Side-chain replacements in a minibinder against a mycobacterial Ryr domain protein

This site asks a binder to match two kinds of surface at once. One is an alanine-rich stretch of helix, with little side chain to grip. The other mixes aromatic rings with charged groups that are costly to strip of water. The target is a ryanodine receptor Ryr domain-containing protein from Mycobacteriaceae, and the binder has 83 residues in four helices. All structures and binding changes described here are predictions of a computational model, not experimental observations.

Target sequence, possibly one domain of the protein: MWSGPVEPIAQAIHERWRSAQIAAGKPAPSWQELDESRRESSRDQARDIPAKLRAVGCDIAPLDRTRANDFAFADEEVERLASAEHARWVRERTADGWTPGDKDAARKTTPYLVPFEELPAEIADYDRDAVREIPRLLASVGLRVVRGRTPTLAP

Starting binder sequence: MNFEEAMRLFARVMGDEAAALADFMVEALERGGDTLSPEVRAEVREAFRRQARKRGLPPLTEEQLDALTRYLRRIALGAILNQ

Predicted starting complex, target first:
């Protein structure tokens, strides 16, 4: 069951990206400097986190300062969630007018509007990494992943 | 090595050259497709070694080079995939 606010999680998603840009020596806008469409993109990703967790029998709870927070998804869970994240990305791109084709942001074409299992391994790894970082992302806003919900994704 | 550890190591190794290497990786991935060519991969790893020597850091291990290369690819892919 979703129990955390979307806005702090969306901001944390943005701040993780921003920190990486700054570490690479590139400027990156703060949350407040973003236009609304870019903020909404992070909110969409944040809203999908409860569905992902539910799919693998997990939920969100407050971070427990008295215990180590060492949650990690099993490898098979990572695969299922990476597939779901790619599907979310495909829906987002399609709704924004993107079509299959060579990489070209100006024309809104991308070769990655394919099923997750057809992605090049390196592209699929991008999604796997995003999934593995969910526990640390949630911890940055005082939340943790807990087990205790029956998985809802069907084979 | 987790994302934050790799990010900190990347910044420490690359310093002021971080932006140039990140731009190189974006351009390489936009031209060359989904995987790094062996030539691009070798060039990136040598850039990390060269910068570590220049900054007086201990020689980078193969594990550190792999983590830095994966990190650099990940942030460049993020720029491409999230346009």
């Amino acid at each position: 069951m979703w129990s955390g606010p979307v806005e702090p999680i969306a901001q944390a998603i943005h701040e993780r990206w921003r920190s990486a840009q700054i570490a690479a020596g590139k400027p990156a806008p703060s949350w407040q400097e973003l236009d609304e469409s870019r903020r909404e993109s992070s909110r969409d990703q944040a809203r999908d986190i409860p569905a992902k967790l539910r799919a693998v029998g997990c939920d969100i709870a407050p971070l427990d300062r008295t215990r180590a927070n060492d949650f990690a998804f099993a490898d098979e869970e990572v695969e299922r969630l990476a597939s779901a994240e790619h599907a979310r990305w495909v829906r987002e791109r399609t709704a924004d007018g993107w079509t299959p084709g060579d990489k070209d942001a100006a024309r809104k074409t991308t070769p990655y509007l394919v099923p997750f299992e057809e992605l090049p391994a390196e592209i699929a790894d991008y999604d796997r990494d995003a999934v593995r970082e969910i526990p640390r992302l949630l911890a940055s806003v005082g939340l943790r992943v807990v087990r205790g919900r029956t998985p809802t994704l069907a084979p | 090595m987790n994302f934050e550890e790799a990010m900190r190591l990347f910044a420490r190794v690359m310093g002021d050259e971080a932006a140039a290497l990140a731009d190189f990786m974006v351009e390489a991935l936009e031209r060359g497709g989904d995987t790094l060519s062996p030539e691009v991969r070798a060039e990136v790893r040598e850039a990390f070694r060269r910068q570590a020597r220049k900054r007086g850091l201990p020689p980078l291990t193969e594990e550190q080079l792999d983590a830095l290369t994966r990190y650099l690819r990940r942030i460049a892919l993020g720029a491409i995939l999230n346009q």

Replacements are always in the binder, while a residue name such as Y126 belongs to the target unless marked as the binder's. Each design is made from the best design so far and compared with it, and only improvements are carried forward.

D to G at position 34, in a loop, is predicted to stabilize the complex greatly. The aspartate forms a salt bridge with K103, hydrogen-bonds to Y112 and lies against P120 and I123. Glycine bonds to Y112 through its backbone, and binder E30 takes over the salt bridge. The loop may fit better with no side chain to bury and more freedom to bend. The glycine is kept.

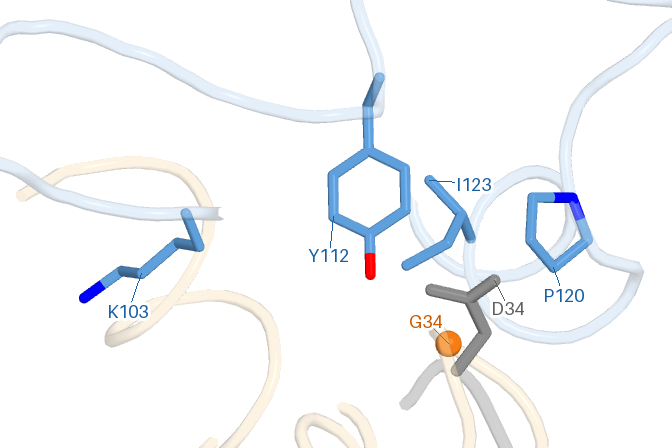
D to G at position 34, with the old side chain in gray, the new residue in orange and target K103, Y112, P120 and I123 in blue. Here and below, any dashes link polar atoms that lie close in one sampled model; the discussion ignores those that don't recur across predictions.

A to I at position 11 with G to F at position 34 makes binding much less likely, by the model. The isoleucine, in helix 1, rests on A23, which alanine only grazes. The phenylalanine lies against Y112, P120 and I123, but the backbone hydrogen bond to Y112 is lost, as is one from binder L81 to R93. Crowding at the loop is a plausible cause, though this pair does not isolate it.

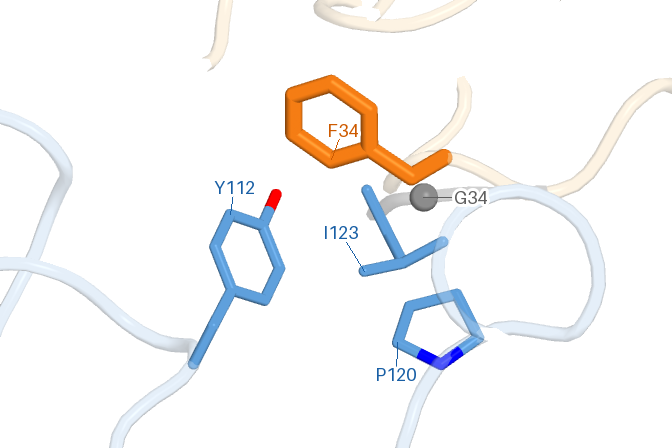
G to F at position 34, beside target Y112, P120 and I123.

F to N at position 3 and D to I at position 23 are together predicted to destabilize the complex severely, and the model finds no reliable placement for the binder. Beforehand, the phenylalanine covers R16, A20 and E133, and the aspartate, in helix 2, pairs with K26. Losing either the broad nonpolar ring or the charge pair could be responsible.

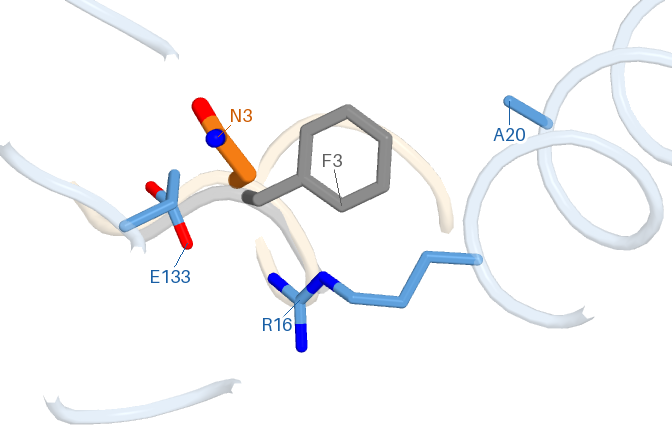
F to N at position 3, laid onto the earlier design's pose, with target R16, A20 and E133.

T to H at position 35 leaves predicted stability about the same. Both residues sit against P120, and binder G78 gains a backbone hydrogen bond to W17 without evident benefit. This loop position seems to have room for a ring, but threonine stays.

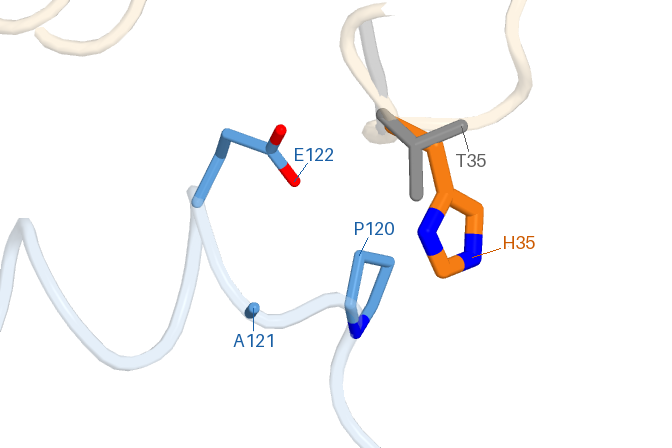
T to H at position 35, near target P120, A121 and E122.

With I to A at position 75, in helix 4, the design is more likely to bind, by the model. Isoleucine only brushes A20, Q21 and A24, whereas alanine settles on A20 and its backbone hydrogen-bonds to Q21. Binder F10 also meets A23, and binder R70 pairs with D129, although close to the like charge of R132. The smaller side chain probably lets the helices seat more closely. The alanine is carried forward.

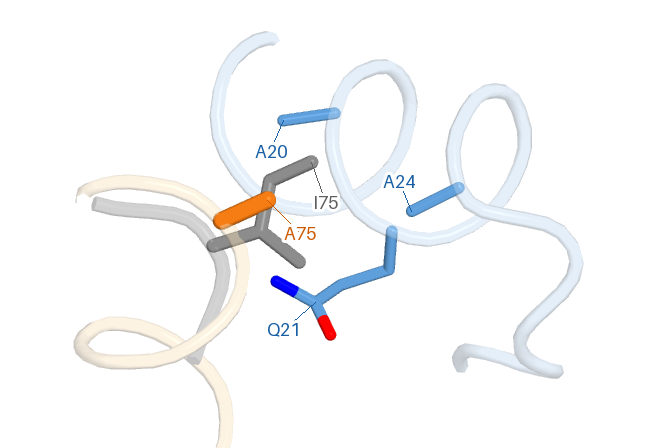
I to A at position 75, facing target A20, Q21 and A24.

E to Q at position 4 with I to H at position 80 makes little difference to predicted binding, and neither is kept. Glutamine gives up the salt bridges to R16 and R136. Histidine, in helix 4, preserves isoleucine's contact with K103 and adds hydrogen bonds to K103 and Y112. The losses and gains may cancel, or both may be small.

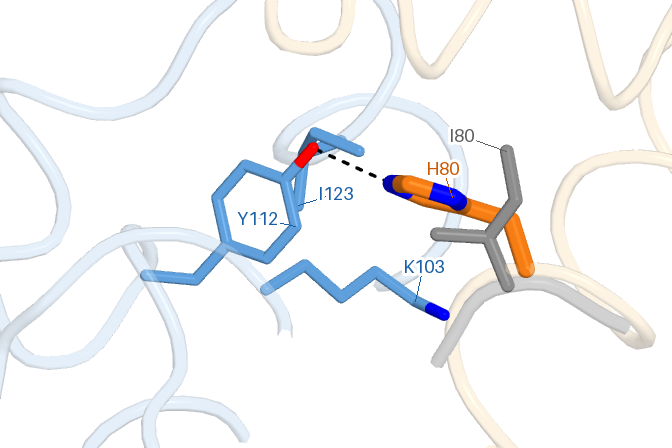
I to H at position 80, with target K103, Y112 and I123.

I to R at position 80 is predicted to destabilize the complex strongly. The side chain leaves K103 and lies on Y112 instead. Isoleucine and a neutral histidine can both sit alongside a lysine, whereas arginine's positive charge is plausibly repelled by it.

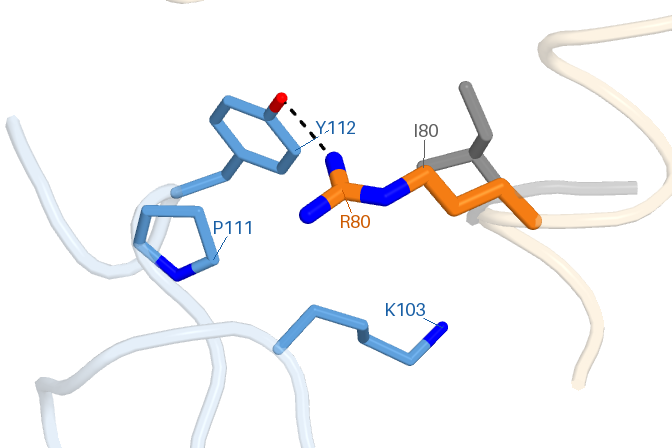
I to R at position 80, with target K103, P111 and Y112.

A design with F to P at position 3 and R to K at position 73 is far less likely to bind, by the model, and its bound arrangement is uncertain. In the best design so far, the phenylalanine touches A20, while the arginine lies against E122 and pairs with D125. Lysine preserves the charge, but proline removes both an aromatic ring and a backbone NH, making position 3 the likelier cause.

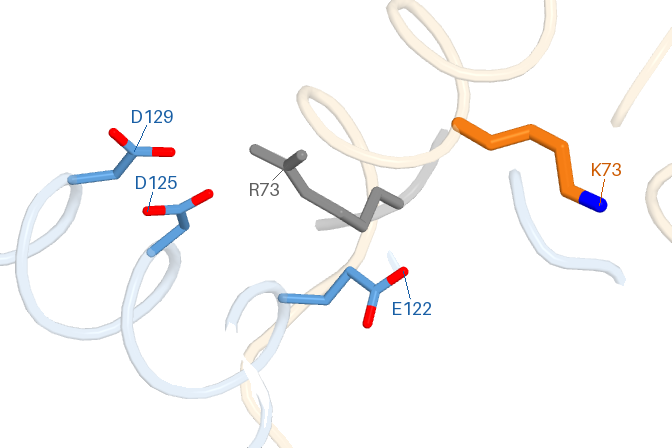
R to K at position 73, near target E122, D125 and D129.

G to P at position 34 with A to V at position 75 is predicted to destabilize the complex greatly. Valine retains alanine's contacts with A20 and Q21. Proline presses on P120 and I123, which glycine only skims, and its neighbors rearrange: binder T35 trades P120 for a hydrogen bond to E122, and binder L36 loses its backbone bond to E122. A stiffened loop may be to blame, as may valine's bulk.

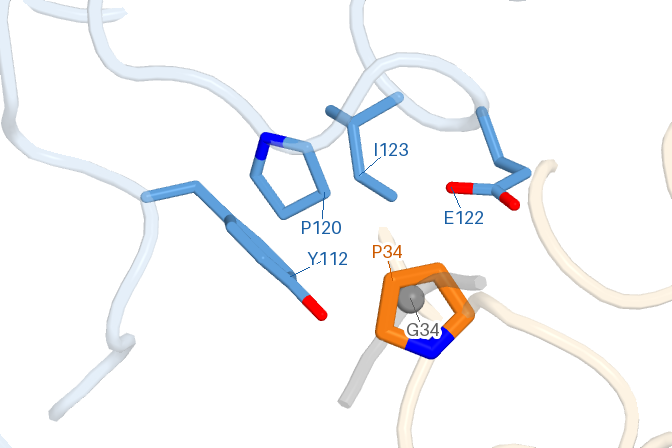
G to P at position 34, with target Y112, P120, E122 and I123.

Combining T to R at position 35 with G to T at position 78 makes binding much less likely, by the model. Arginine maintains the contact with P120. In helix 4, threonine meets W17 and Y126 and hydrogen-bonds to the latter, in place of glycine's backbone bond to W17. Binder R70 also loses its salt bridge to D129. A branched side chain may fit poorly against these rings, but the arginine could contribute too.

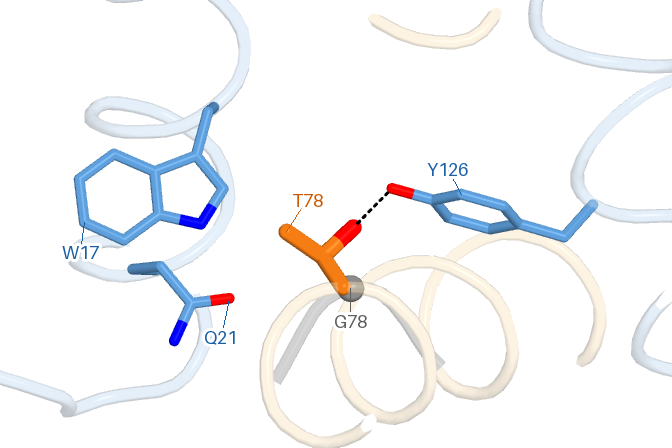
G to T at position 78, beside target W17, Q21 and Y126.

M to D at position 7 and G to I at position 34 bring a large predicted destabilization. Aspartate exchanges methionine's packing against S19 and A23 for a hydrogen bond to S19, and isoleucine pushes against Y112, E122 and I123. Binder Y71 loses its hydrogen bonds to the backbone of A20 and A24. Charge beside the alanine-rich helix and bulk in the loop could both be costly.

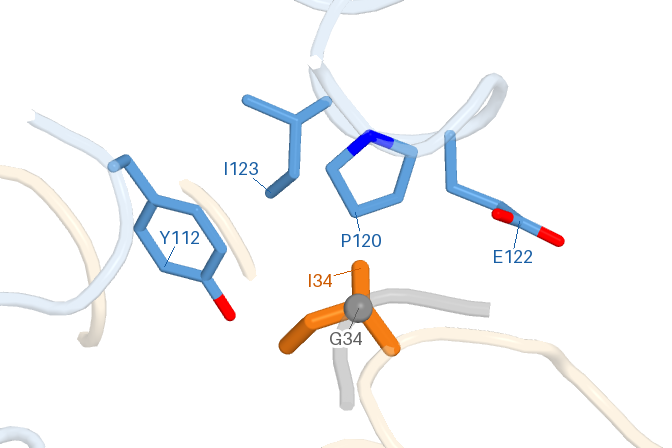
G to I at position 34, with target Y112, P120, E122 and I123.

On its own, G to Y at position 34 is predicted to destabilize the complex. The ring covers Y112, P120 and I123, but binder T35 leaves P120, binder L36 loses its bond to E122 and binder L77 leaves I123. A side chain here appears to make its contacts at the expense of the surrounding fit, consistent with glycine ranking ahead in every comparison at this position.

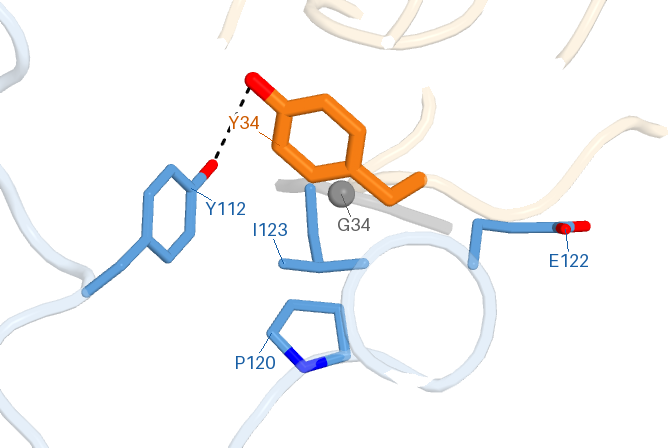
G to Y at position 34, against target Y112, P120, E122 and I123.

A to H at position 75 leaves the design far less likely to bind, by the model, with no dependable bound structure. Alanine fits against A20 with its backbone bonded to Q21. Since isoleucine also fares worse than alanine, lack of room for the ring is a reasonable inference.

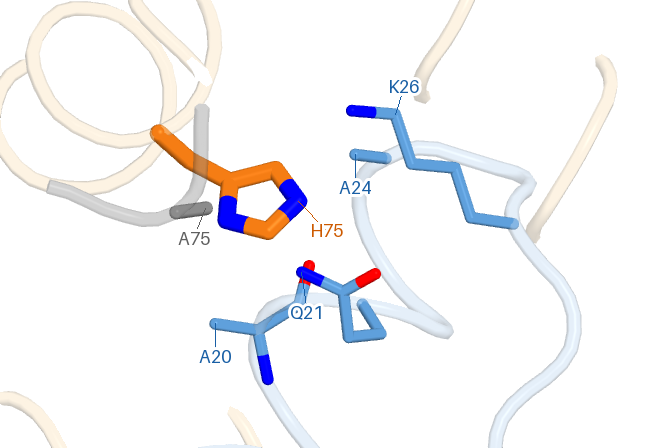
A to H at position 75, with target A20, Q21, A24 and K26.

Y to F at position 71 and R to N at position 74, both in helix 4, are predicted to stabilize the complex. Without its hydroxyl, the ring gives up hydrogen bonds to the backbone of A20 and A24 and lies across A20 and A23. Asparagine stays on Y126, shedding arginine's salt bridge with E133 but also its closeness to the positive R16. A better nonpolar match or reduced repulsion could explain the gain. Both replacements are kept.

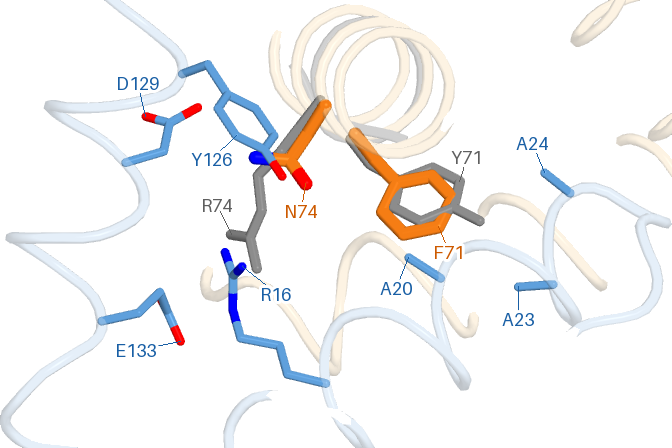
Y to F at position 71 and R to N at position 74, with target R16, A20, A23, A24, Y126, D129 and E133.

After R to E at position 73, predicted stability is essentially unchanged. Arginine forms salt bridges with D125 and D129, whereas glutamate hardly reaches E122. New backbone hydrogen bonds from binder L36 to E122 and binder N82 to R38 may compensate, but the contacts do not fully explain why charge reversal is tolerated. Arginine stays.

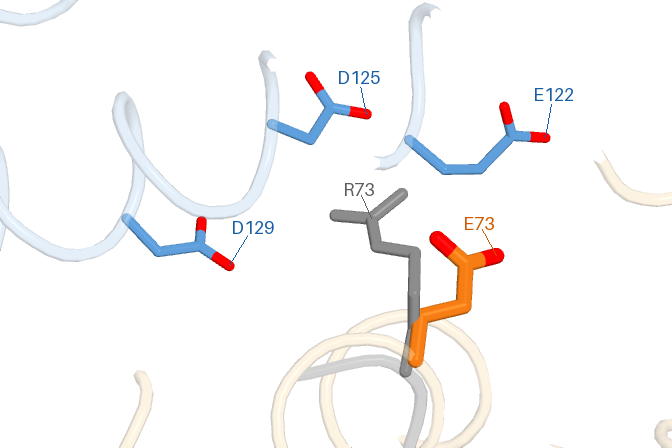
R to E at position 73, near target E122, D125 and D129.

G to S at position 78 gives a design about as likely to bind, by the model. Serine hydrogen-bonds to W17 and Q21 and touches Y126, where glycine offers only a backbone bond to W17. A small unbranched side chain seems to fit, though its bonds may merely repay the cost of leaving water. Glycine is retained.

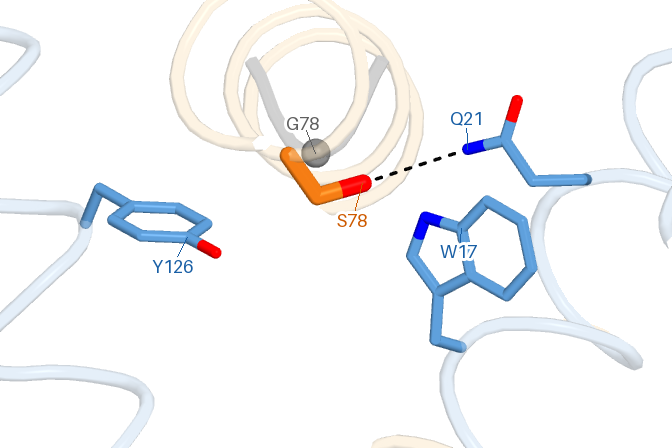
G to S at position 78, beside target W17, Q21 and Y126.

G to A at position 33 with L to Y at position 36 has no clear effect on predicted stability. Alanine, like glycine, only grazes Y112 and P120, and tyrosine rests on E122 as leucine does. These loop positions appear more forgiving than position 34. Neither replacement is carried forward.

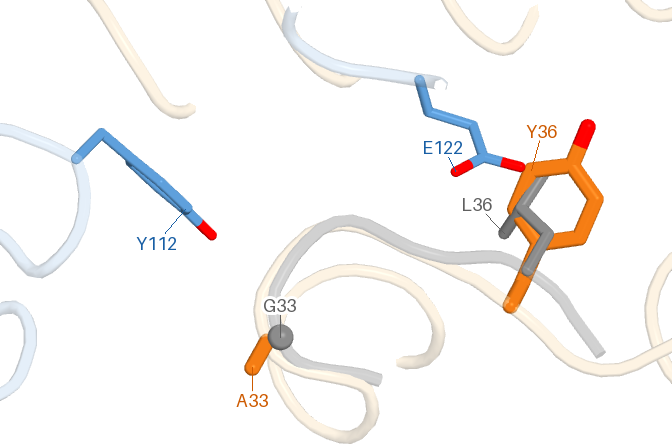
G to A at position 33 and L to Y at position 36, with target Y112 and E122.

N to D at position 74 together with L to S at position 81 is predicted to destabilize the complex severely, and the binder cannot be placed with confidence. The leucine had nestled against Y112 and Y126, with its backbone bonded to R93, and serine is probably too small and polar to substitute. Aspartate, replacing the asparagine on Y126, would also bring negative charge near D129. Either could account for the result.

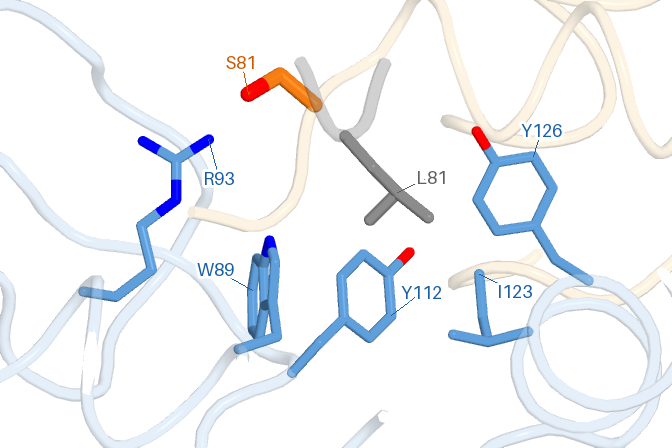
L to S at position 81, laid onto the earlier design's pose, with target W89, R93, Y112, I123 and Y126.

M to L at position 7 with A to I at position 11 makes binding more likely, by the model. Methionine spans S19 and A23; now leucine covers S19, and isoleucine reaches A23 from a position that had no steady contact. Binder F3 gains a backbone hydrogen bond to E133. Two nonpolar side chains may cover this helix better than one, and isoleucine's presence here suggests that its earlier pairing suffered mainly from phenylalanine at position 34. Both replacements are kept.

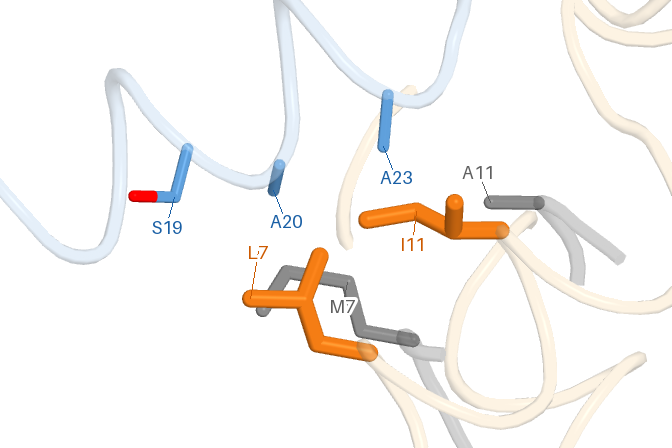
M to L at position 7 and A to I at position 11, facing target S19, A20 and A23.

This design is the best overall and, by the model, is far more likely to bind than the start, with a confidently predicted interface. It differs from the start in binder residues L7, I11, G34, F71, N74 and A75.

Its sequence: MNFEEALRLFIRVMGDEAAALADFMVEALERGGGTLSPEVRAEVREAFRRQARKRGLPPLTEEQLDALTRFLRNAALGAILNQ

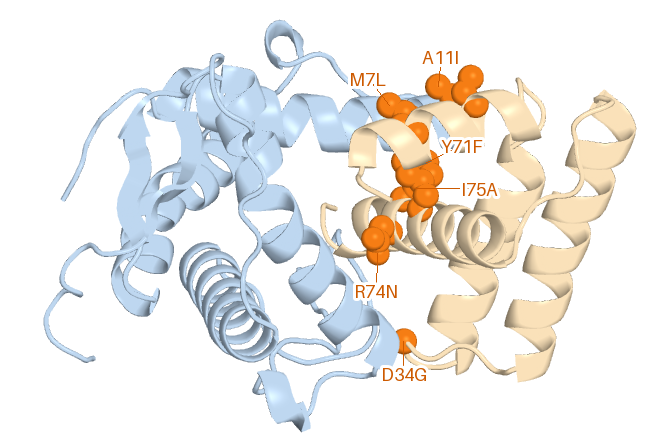
The whole final complex, with the target in pale blue, the binder in pale orange and the side chains that differ from the start as orange spheres.

Against this target, the predictions favor nonpolar cover for the helix from R16 to A24: phenylalanine at binder positions 3 and 71, leucine at 7 and isoleucine at 11. They also favor leucine at 81 among W89, Y112 and Y126, and a neutral asparagine at 74. All of these preferences rest on paired replacements, so their individual weights are uncertain.

Single replacements give firmer support for leaving room where the chains come close, with glycine at position 34 and alanine at 75. Position 78 accepts glycine or serine, and isoleucine suits position 80 beside K103. The salt bridges from position 73 appear dispensable. The predictions argue against a side chain at 34, bulk at 75 and arginine at 80 and, more tentatively, against branching at 78 or small polar residues at 3, 7 and 81.